# Nanobody substitutions against an ATP synthase delta/epsilon domain

The target is the ATP synthase F1 complex delta/epsilon subunit N-terminal domain-containing protein from unclassified Candidatus Saccharibacteria.

Target sequence: MRVKIYAPFSIYFDGPADSVSATNDTGPFDILPRHKNFISLLKPGKVTVRRAGQKDFSMHVNQAVMHVKSDRVTVFLDV

Starting nanobody, numbered sequentially: QVQLQESGGGLVQAGGSLRLSCAASGNTSSIIIMGWYRQAPGKEREFVAAIFNDGSTVYADSVKGRFTISRDNAKNTVYLQMNSLKPEDTAVYYCASNLRAYWGQGTQVTVSS

Co-folded model of the target and the binder:
């Protein structure tokens, strides 16, 4: 699974991952490898990217858009 | 670089409909997502809707079920169909590419009661 987290002029994460956790209007959720197509507006909260054998990457986001397709997760910040 | 041109704003009565258009030109192959934001007087610009190059869409809660975003890839044009308009929808509507990277100049939508 490949994850990219960015704003229009900044890249905050770009790399392989085993999971991504975030929060939307239904509550907390996780994206795992080969997740089906998914798009969601994220609520303010923590986004966590996990990789086996590495420290978690976490950041707080305000409103963002998450797009999941073809084993790729893109988080567009500052929506 | 990308240039965006909005059109279709105007004055409409509550319950009415408008269709906004946003034509993109320049380096349009770099566009992954196009969308609409709006700004009412004295308020911050807020997200309305976006459409990805694969056709998937996302909406702000305040417009779900009333607004529909669509695109014409051949014309590099994105549309916002606004139905069941309310006075609270009164704002300048901005087209944006790659969320907030490039902006149009805005088109005024005024909904009277």
């Amino acid at each position: 699974m490949r994850v990219k987290i960015y704003a229009p002029f900044s890249i905050y994460f770009d790399g392989p991952a085993d999971s991504v956790s975030a929060t939307n209007d239904t509550g907390p959720f996780d994206i795992l490898p080969r997740h089906k197509n998914f798009i969601s507006l994220l609520k303010p909260g923590k986004v966590t990217v996990r990789r086996a054998g590495q420290k978690d990457f976490s950041m707080h986001v305000n409103q963002a858009v998450m797009h999941v397709k073809s084993d790729r997760v893109t988080v567009f910040l500052d929506v | 670089q990308v240039q965006l041109q909005e059109s279709g704003g105007g004055l409409v009565q509550a319950g009415g409909s408008l269709r906004l258009s946003c034509a993109a030109s320049g380096n349009t192959s770099s566009i992954i997502i196009m969308g609409w934001y709006r700004q009412a007087p004295g308020k911050e610009r807020e997200f309305v809707a976006a459409i990805f190059n694969d056709g998937s869409t996302v909406y702000a809660d305040s417009v779900k079920g009333r607004f529909t975003i669509s695109r014409d890839n051949a014309k590099n044009t994105v549309y916002l169909q606004m139905n069941s308009l309310k006075p609270e929808d009164t704002a300048v509507y901005y087209c944006a590419s790659n969320l907030r990277a490039y902006w149009g100049q805005g088109t005024q939508v005024t909904v009277s009661s």

Every structure and binding outcome here is computed, not measured.

## Glutamate in place of Ser56

Introduce glutamate in place of Ser56, in the binder's CDR2, and what you get is a decline in predicted binding. Serine rests against target Ile39 and hydrogen-bonds to His67. The variant has no reliable pose, so we can only infer that a longer, charged side chain fits poorly here.

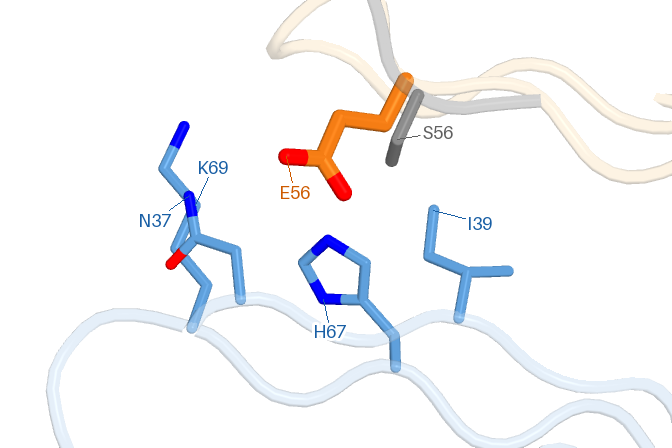
Glutamate in place of Ser56 near target Ile39, His67 and Lys69, with the old side chain gray, the new one orange and target residues blue. Throughout, dashed lines are the polar contacts of just the one model drawn; the text counts only contacts that most of the models share.

## Tryptophan in place of Ile33

The predicted grip loosens with tryptophan in place of Ile33, in CDR1. Isoleucine only grazes target Phe76, and the variant cannot be placed with confidence. The indole may be too bulky.

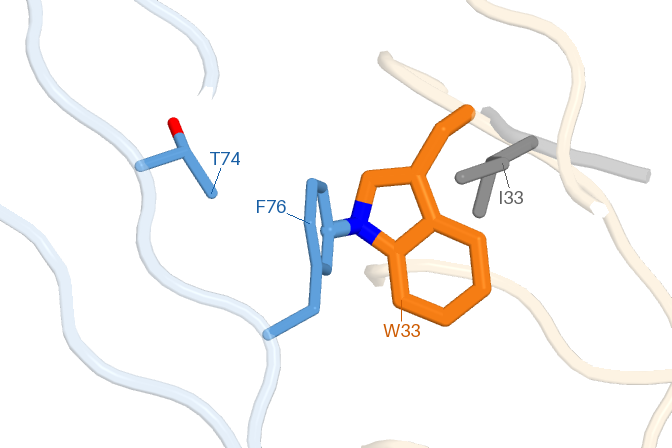
Tryptophan in place of Ile33, near target Thr74 and Phe76.

## Valine in place of Ala101

With valine in place of Ala101, in CDR3, modelled binding appears unaffected. Alanine brushes target Pro8 and Phe9, while valine settles against Pro8 without clear benefit. The starting design remains the current lead.

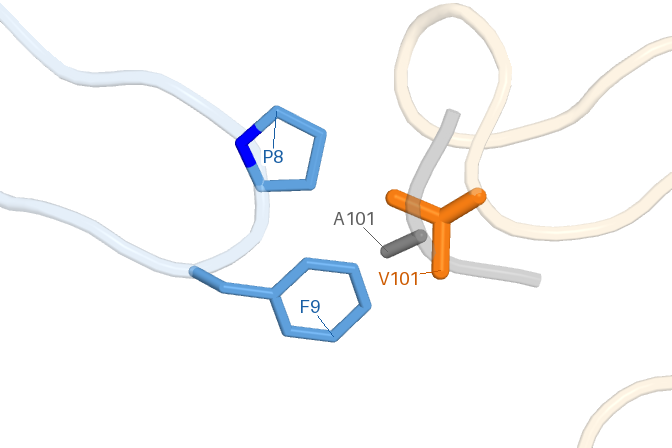
Valine in place of Ala101, beside target Pro8 and Phe9.

## Valine in place of Phe52

Introduce valine in place of Phe52, in CDR2, and predicted binding improves. The ring lies against target Ile39, Val65, His67 and Phe76. Valine keeps only His67, but binder Ile33 now presses on Phe76, so the smaller residue may let its neighbors seat better. This variant becomes the current lead.

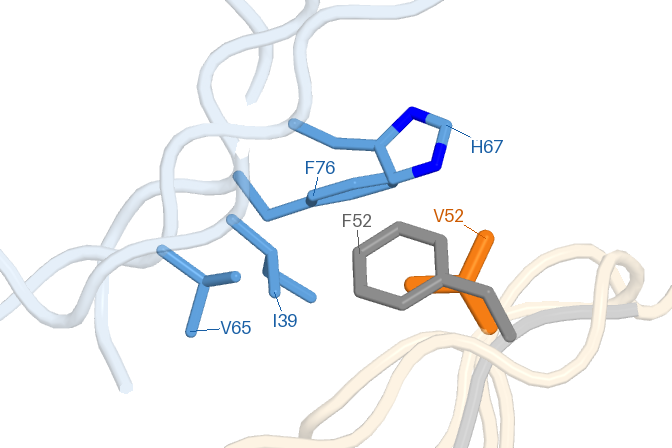
Valine in place of Phe52, among target Ile39, Val65, His67 and Phe76.

## Phenylalanine in place of Ile32

The computed grip neither tightens nor loosens with phenylalanine in place of Ile32, in CDR1. Both side chains meet target Phe76, and the ring also reaches Tyr6. Extra nonpolar contact seems to buy little here, and Ile32 stays.

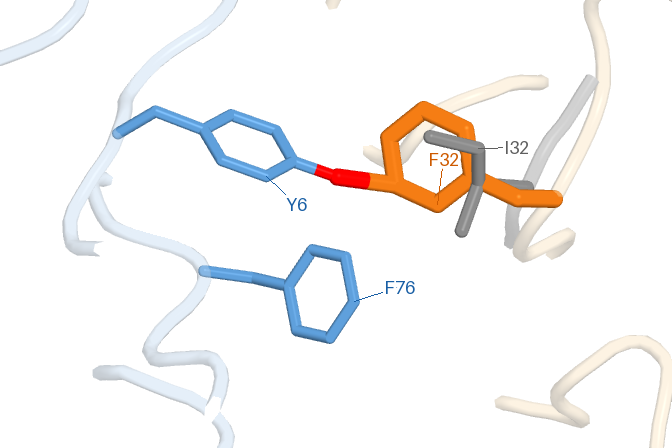
Phenylalanine in place of Ile32, near target Tyr6 and Phe76.

## Leucine in place of Asp54

With leucine in place of Asp54, in CDR2, predicted binding appears greatly diminished. Aspartate hydrogen-bonds to target His67 and forms a salt bridge with Lys69. Leucine can do neither, which probably explains why no dependable pose emerges.

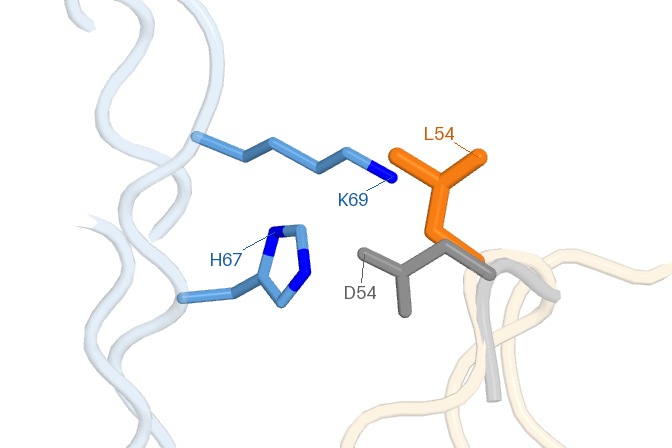
Leucine in place of Asp54, laid onto the earlier design's pose, with target His67 and Lys69.

## Aspartate in place of Ile32

Put aspartate in place of Ile32 and you get an improvement in predicted binding. It keeps the contact with target Phe76 and adds a hydrogen bond to Tyr6, while binder Ile33 gains Val65. Tyr6 seems better served by a polar partner than by the ring tried earlier. Asp32 joins the current lead.

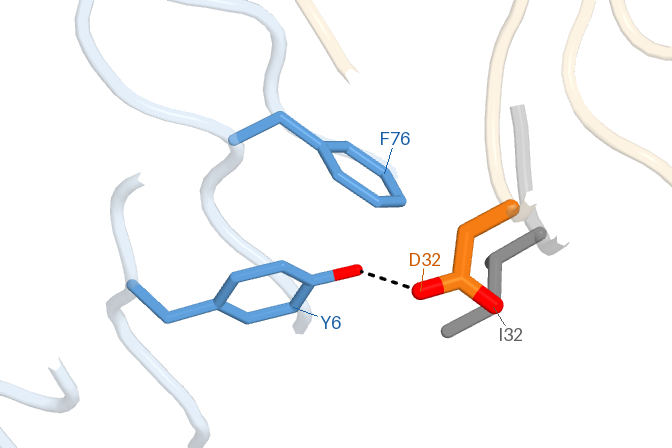
Aspartate in place of Ile32, beside target Tyr6 and Phe76.

## Leucine in place of Ile33

The modelled grip holds about steady with leucine in place of Ile33. Leucine retains target Phe76 but not Val65, and binder Arg100 stops leaning on Asp78. A similarly sized hydrocarbon is apparently tolerated, but the current lead keeps isoleucine.

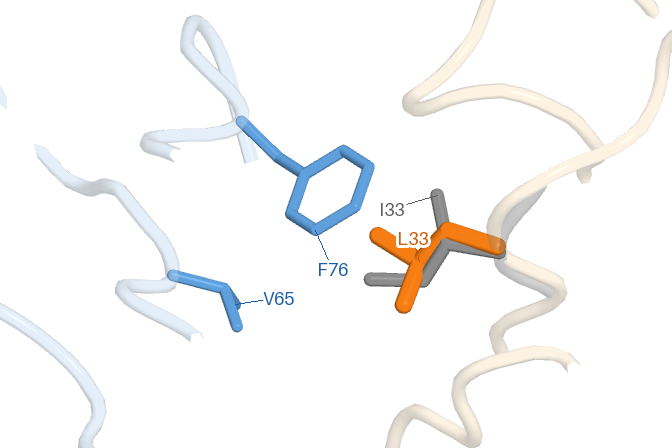
Leucine in place of Ile33, near target Val65 and Phe76.

## Methionine in place of Leu99

With methionine in place of Leu99, in CDR3, predicted binding appears enhanced. Leucine touches target Phe76 and Val79, whereas methionine spreads across Tyr6, Ala7, Pro8, Phe76 and Leu77. Its flexible, nonpolar chain probably follows this surface better, although binder Asp32 loses contact with Phe76. Met99 is carried forward.

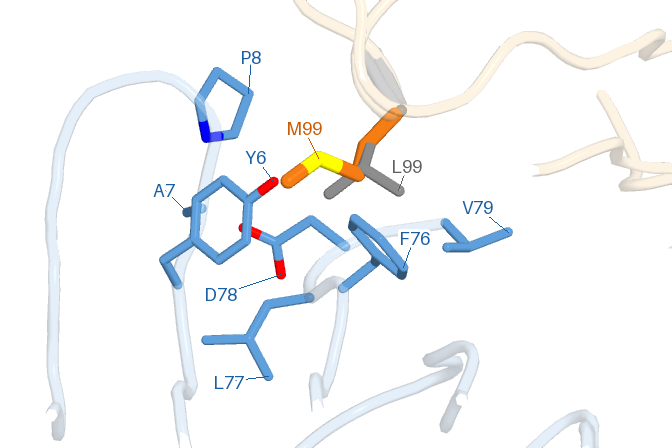
Methionine in place of Leu99, among target Tyr6, Ala7, Pro8, Phe76, Leu77 and Val79.

## Histidine in place of Met99

Introduce histidine in place of Met99 and the result is a steep decline in computed binding. Methionine's broad contact shrinks to a glancing touch on target Pro8. Elsewhere, binder Tyr37 gains a hydrogen bond to the backbone of target Val79, but binder Phe47, Val52 and Asp54 lose packing. A rigid, polar ring seems ill suited to this greasy patch.

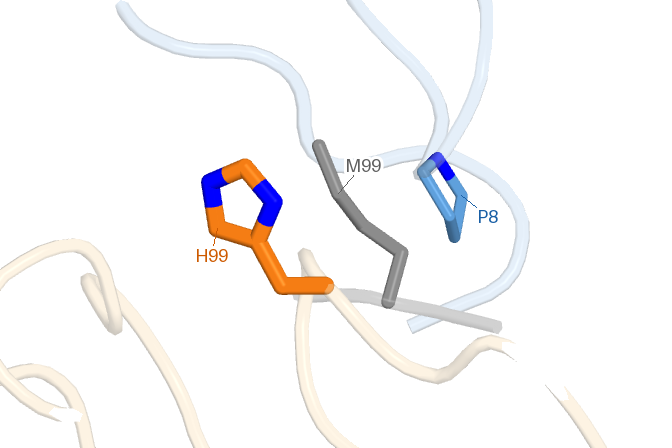
Histidine in place of Met99 near target Pro8, with the old binder laid onto the new pose.

## Serine in place of Asn98

The predicted grip loosens with serine in place of Asn98, in CDR3. Both residues merely skim target Pro8, and binder Asp32 even regains Phe76. The contacts do not explain the loss.

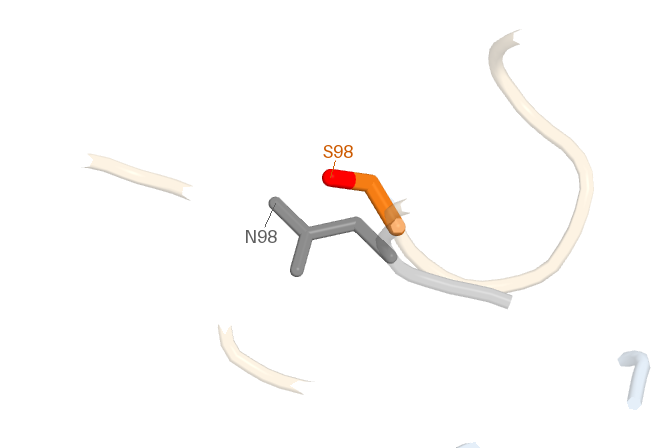
Serine in place of Asn98, with no target residue close enough to draw.

## Alanine in place of Thr57

With alanine in place of Thr57, in CDR2, modelled binding appears enhanced. Either residue only brushes target Ile39, and binder Val58 loses its contact with Leu41, so the contacts offer no reason for the gain. Ala57 enters the current lead.

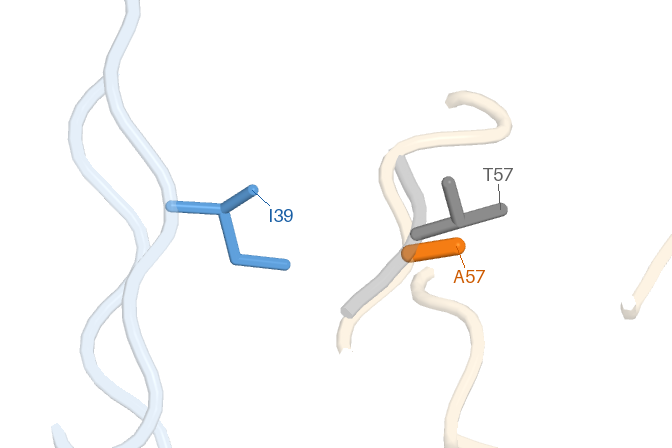
Alanine in place of Thr57, near target Ile39.

## Glutamate in place of Ile33

Put glutamate in place of Ile33 and predicted binding falls sharply. Glutamate keeps target Phe76 but loses Val65. Binder Val58 and Arg100 gain contacts, while Asp54 and Ala101 lose packing. The likely cost is holding a charge against a nonpolar surface.

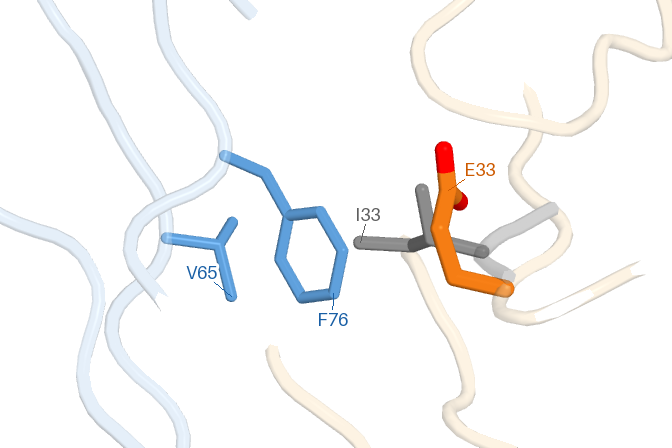
Glutamate in place of Ile33, beside target Val65 and Phe76.

## Glycine in place of Arg100

The computed grip slackens with glycine in place of Arg100, in CDR3. Arginine hydrogen-bonds to the backbone of target Asp78, whereas glycine only grazes Pro8 and Val79. Losing that bond may matter, as may a more flexible loop.

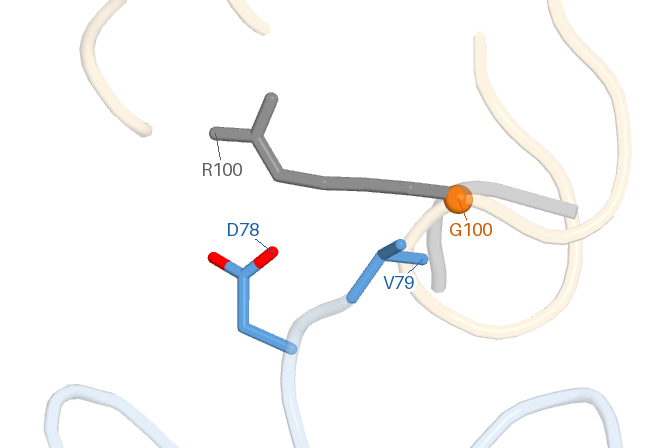
Glycine in place of Arg100, near target Asp78 and Val79.

## Tyrosine in place of Arg100

With tyrosine in place of Arg100, predicted binding appears essentially unaffected. Tyrosine hydrogen-bonds to the backbone of target Tyr6 and Leu77 and also lies against Ala7, Pro8 and Phe76. However, the pose shifts, and binder Asp32 and Asp54 lose their hydrogen bonds to Tyr6 and His67. Gains and losses plausibly cancel, and Arg100 stays.

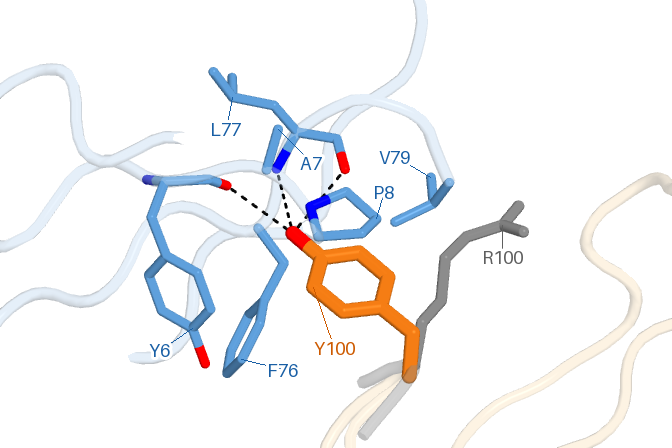
Tyrosine in place of Arg100 near target Tyr6, Pro8, Phe76 and Leu77, with the old binder laid onto the new pose.

## Histidine in place of Asn98

Introduce histidine in place of Asn98 and what you get is weaker predicted binding. Contact with target Pro8 remains marginal. Since serine also fares worse, asparagine may help shape the loop, though the contacts cannot show this.

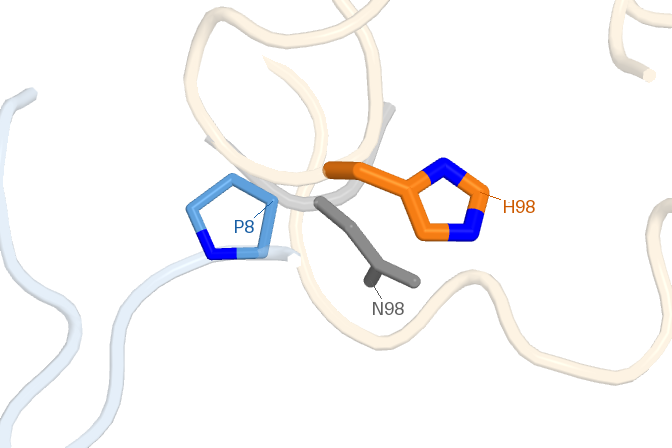
Histidine in place of Asn98, near target Pro8.

## Lysine in place of Ile33

The modelled grip loosens greatly with lysine in place of Ile33. Lysine still meets target Val65 and Phe76, and binder Met99 gains contact with Leu77. Taken with the glutamate variant, this suggests that the site resists charge of either sign.

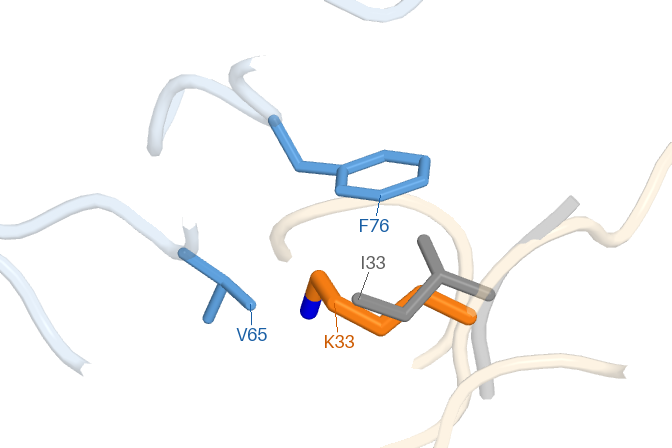
Lysine in place of Ile33, beside target Val65 and Phe76.

## Isoleucine in place of Ala101

With isoleucine in place of Ala101, predicted binding appears diminished. By now alanine sits against target Pro8 and Phe9, and isoleucine reaches the same residues. Valine was neutral in an earlier background, so the larger isoleucine may exceed the available room.

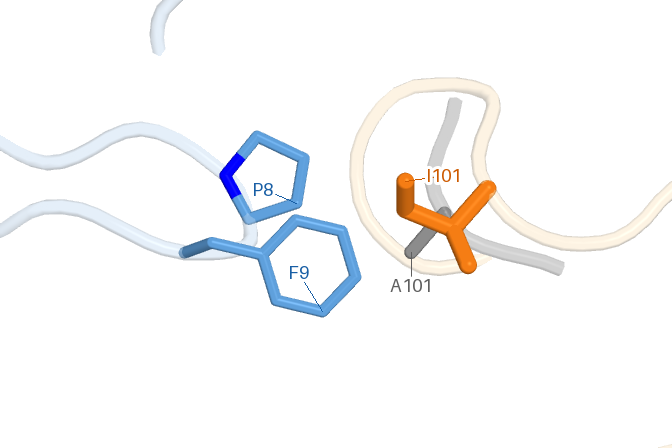
Isoleucine in place of Ala101, beside target Pro8 and Phe9.

## The resulting design

The best design overall carries Asp32, Val52, Ala57 and Met99. It is predicted to bind far better than the starting nanobody, with a confidently modelled interface.

Final sequence: QVQLQESGGGLVQAGGSLRLSCAASGNTSSIDIMGWYRQAPGKEREFVAAIVNDGSAVYADSVKGRFTISRDNAKNTVYLQMNSLKPEDTAVYYCASNMRAYWGQGTQVTVSS

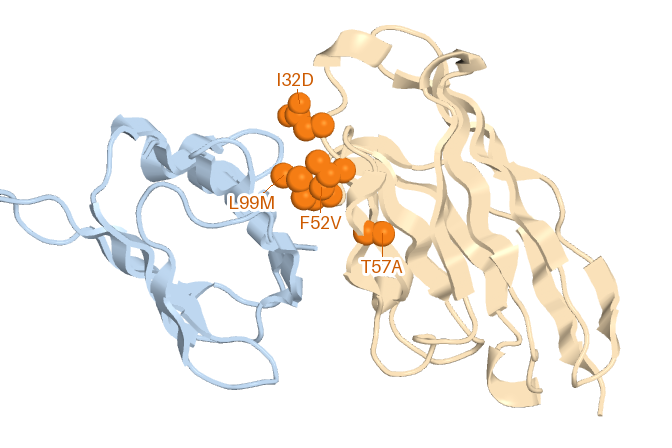
The final complex, with the target pale blue, the binder pale orange and side chains that differ from the start as orange spheres.

## What this target wants from a binder

The predictions favor nonpolar side chains of moderate size at the center. Binder position 33 suits isoleucine or leucine against target Phe76, and position 99 suits flexible methionine across Tyr6, Ala7, Pro8 and Phe76. Valine is preferred to phenylalanine at 52, and a small residue at 101 fits against Pro8 and Phe9. Binder Tyr37, Phe47 and Val58, never varied, together cover target Ile39, Leu41, Val65 and Val79.

Around this core, the predictions favor well-placed polar groups: binder Asp54 for target His67 and Lys69, Asp32 for Tyr6, and a residue at 100 that can hydrogen-bond to the target backbone. They also prefer Ser56, Ala57 and Asn98 to the alternatives tried, for less certain reasons.

They disfavor charge or great bulk at binder position 33, leucine at 54, glutamate at 56, histidine at 99, glycine at 100 and isoleucine at 101. Added contacts alone are a poor guide to predicted binding, especially when they displace existing hydrogen bonds.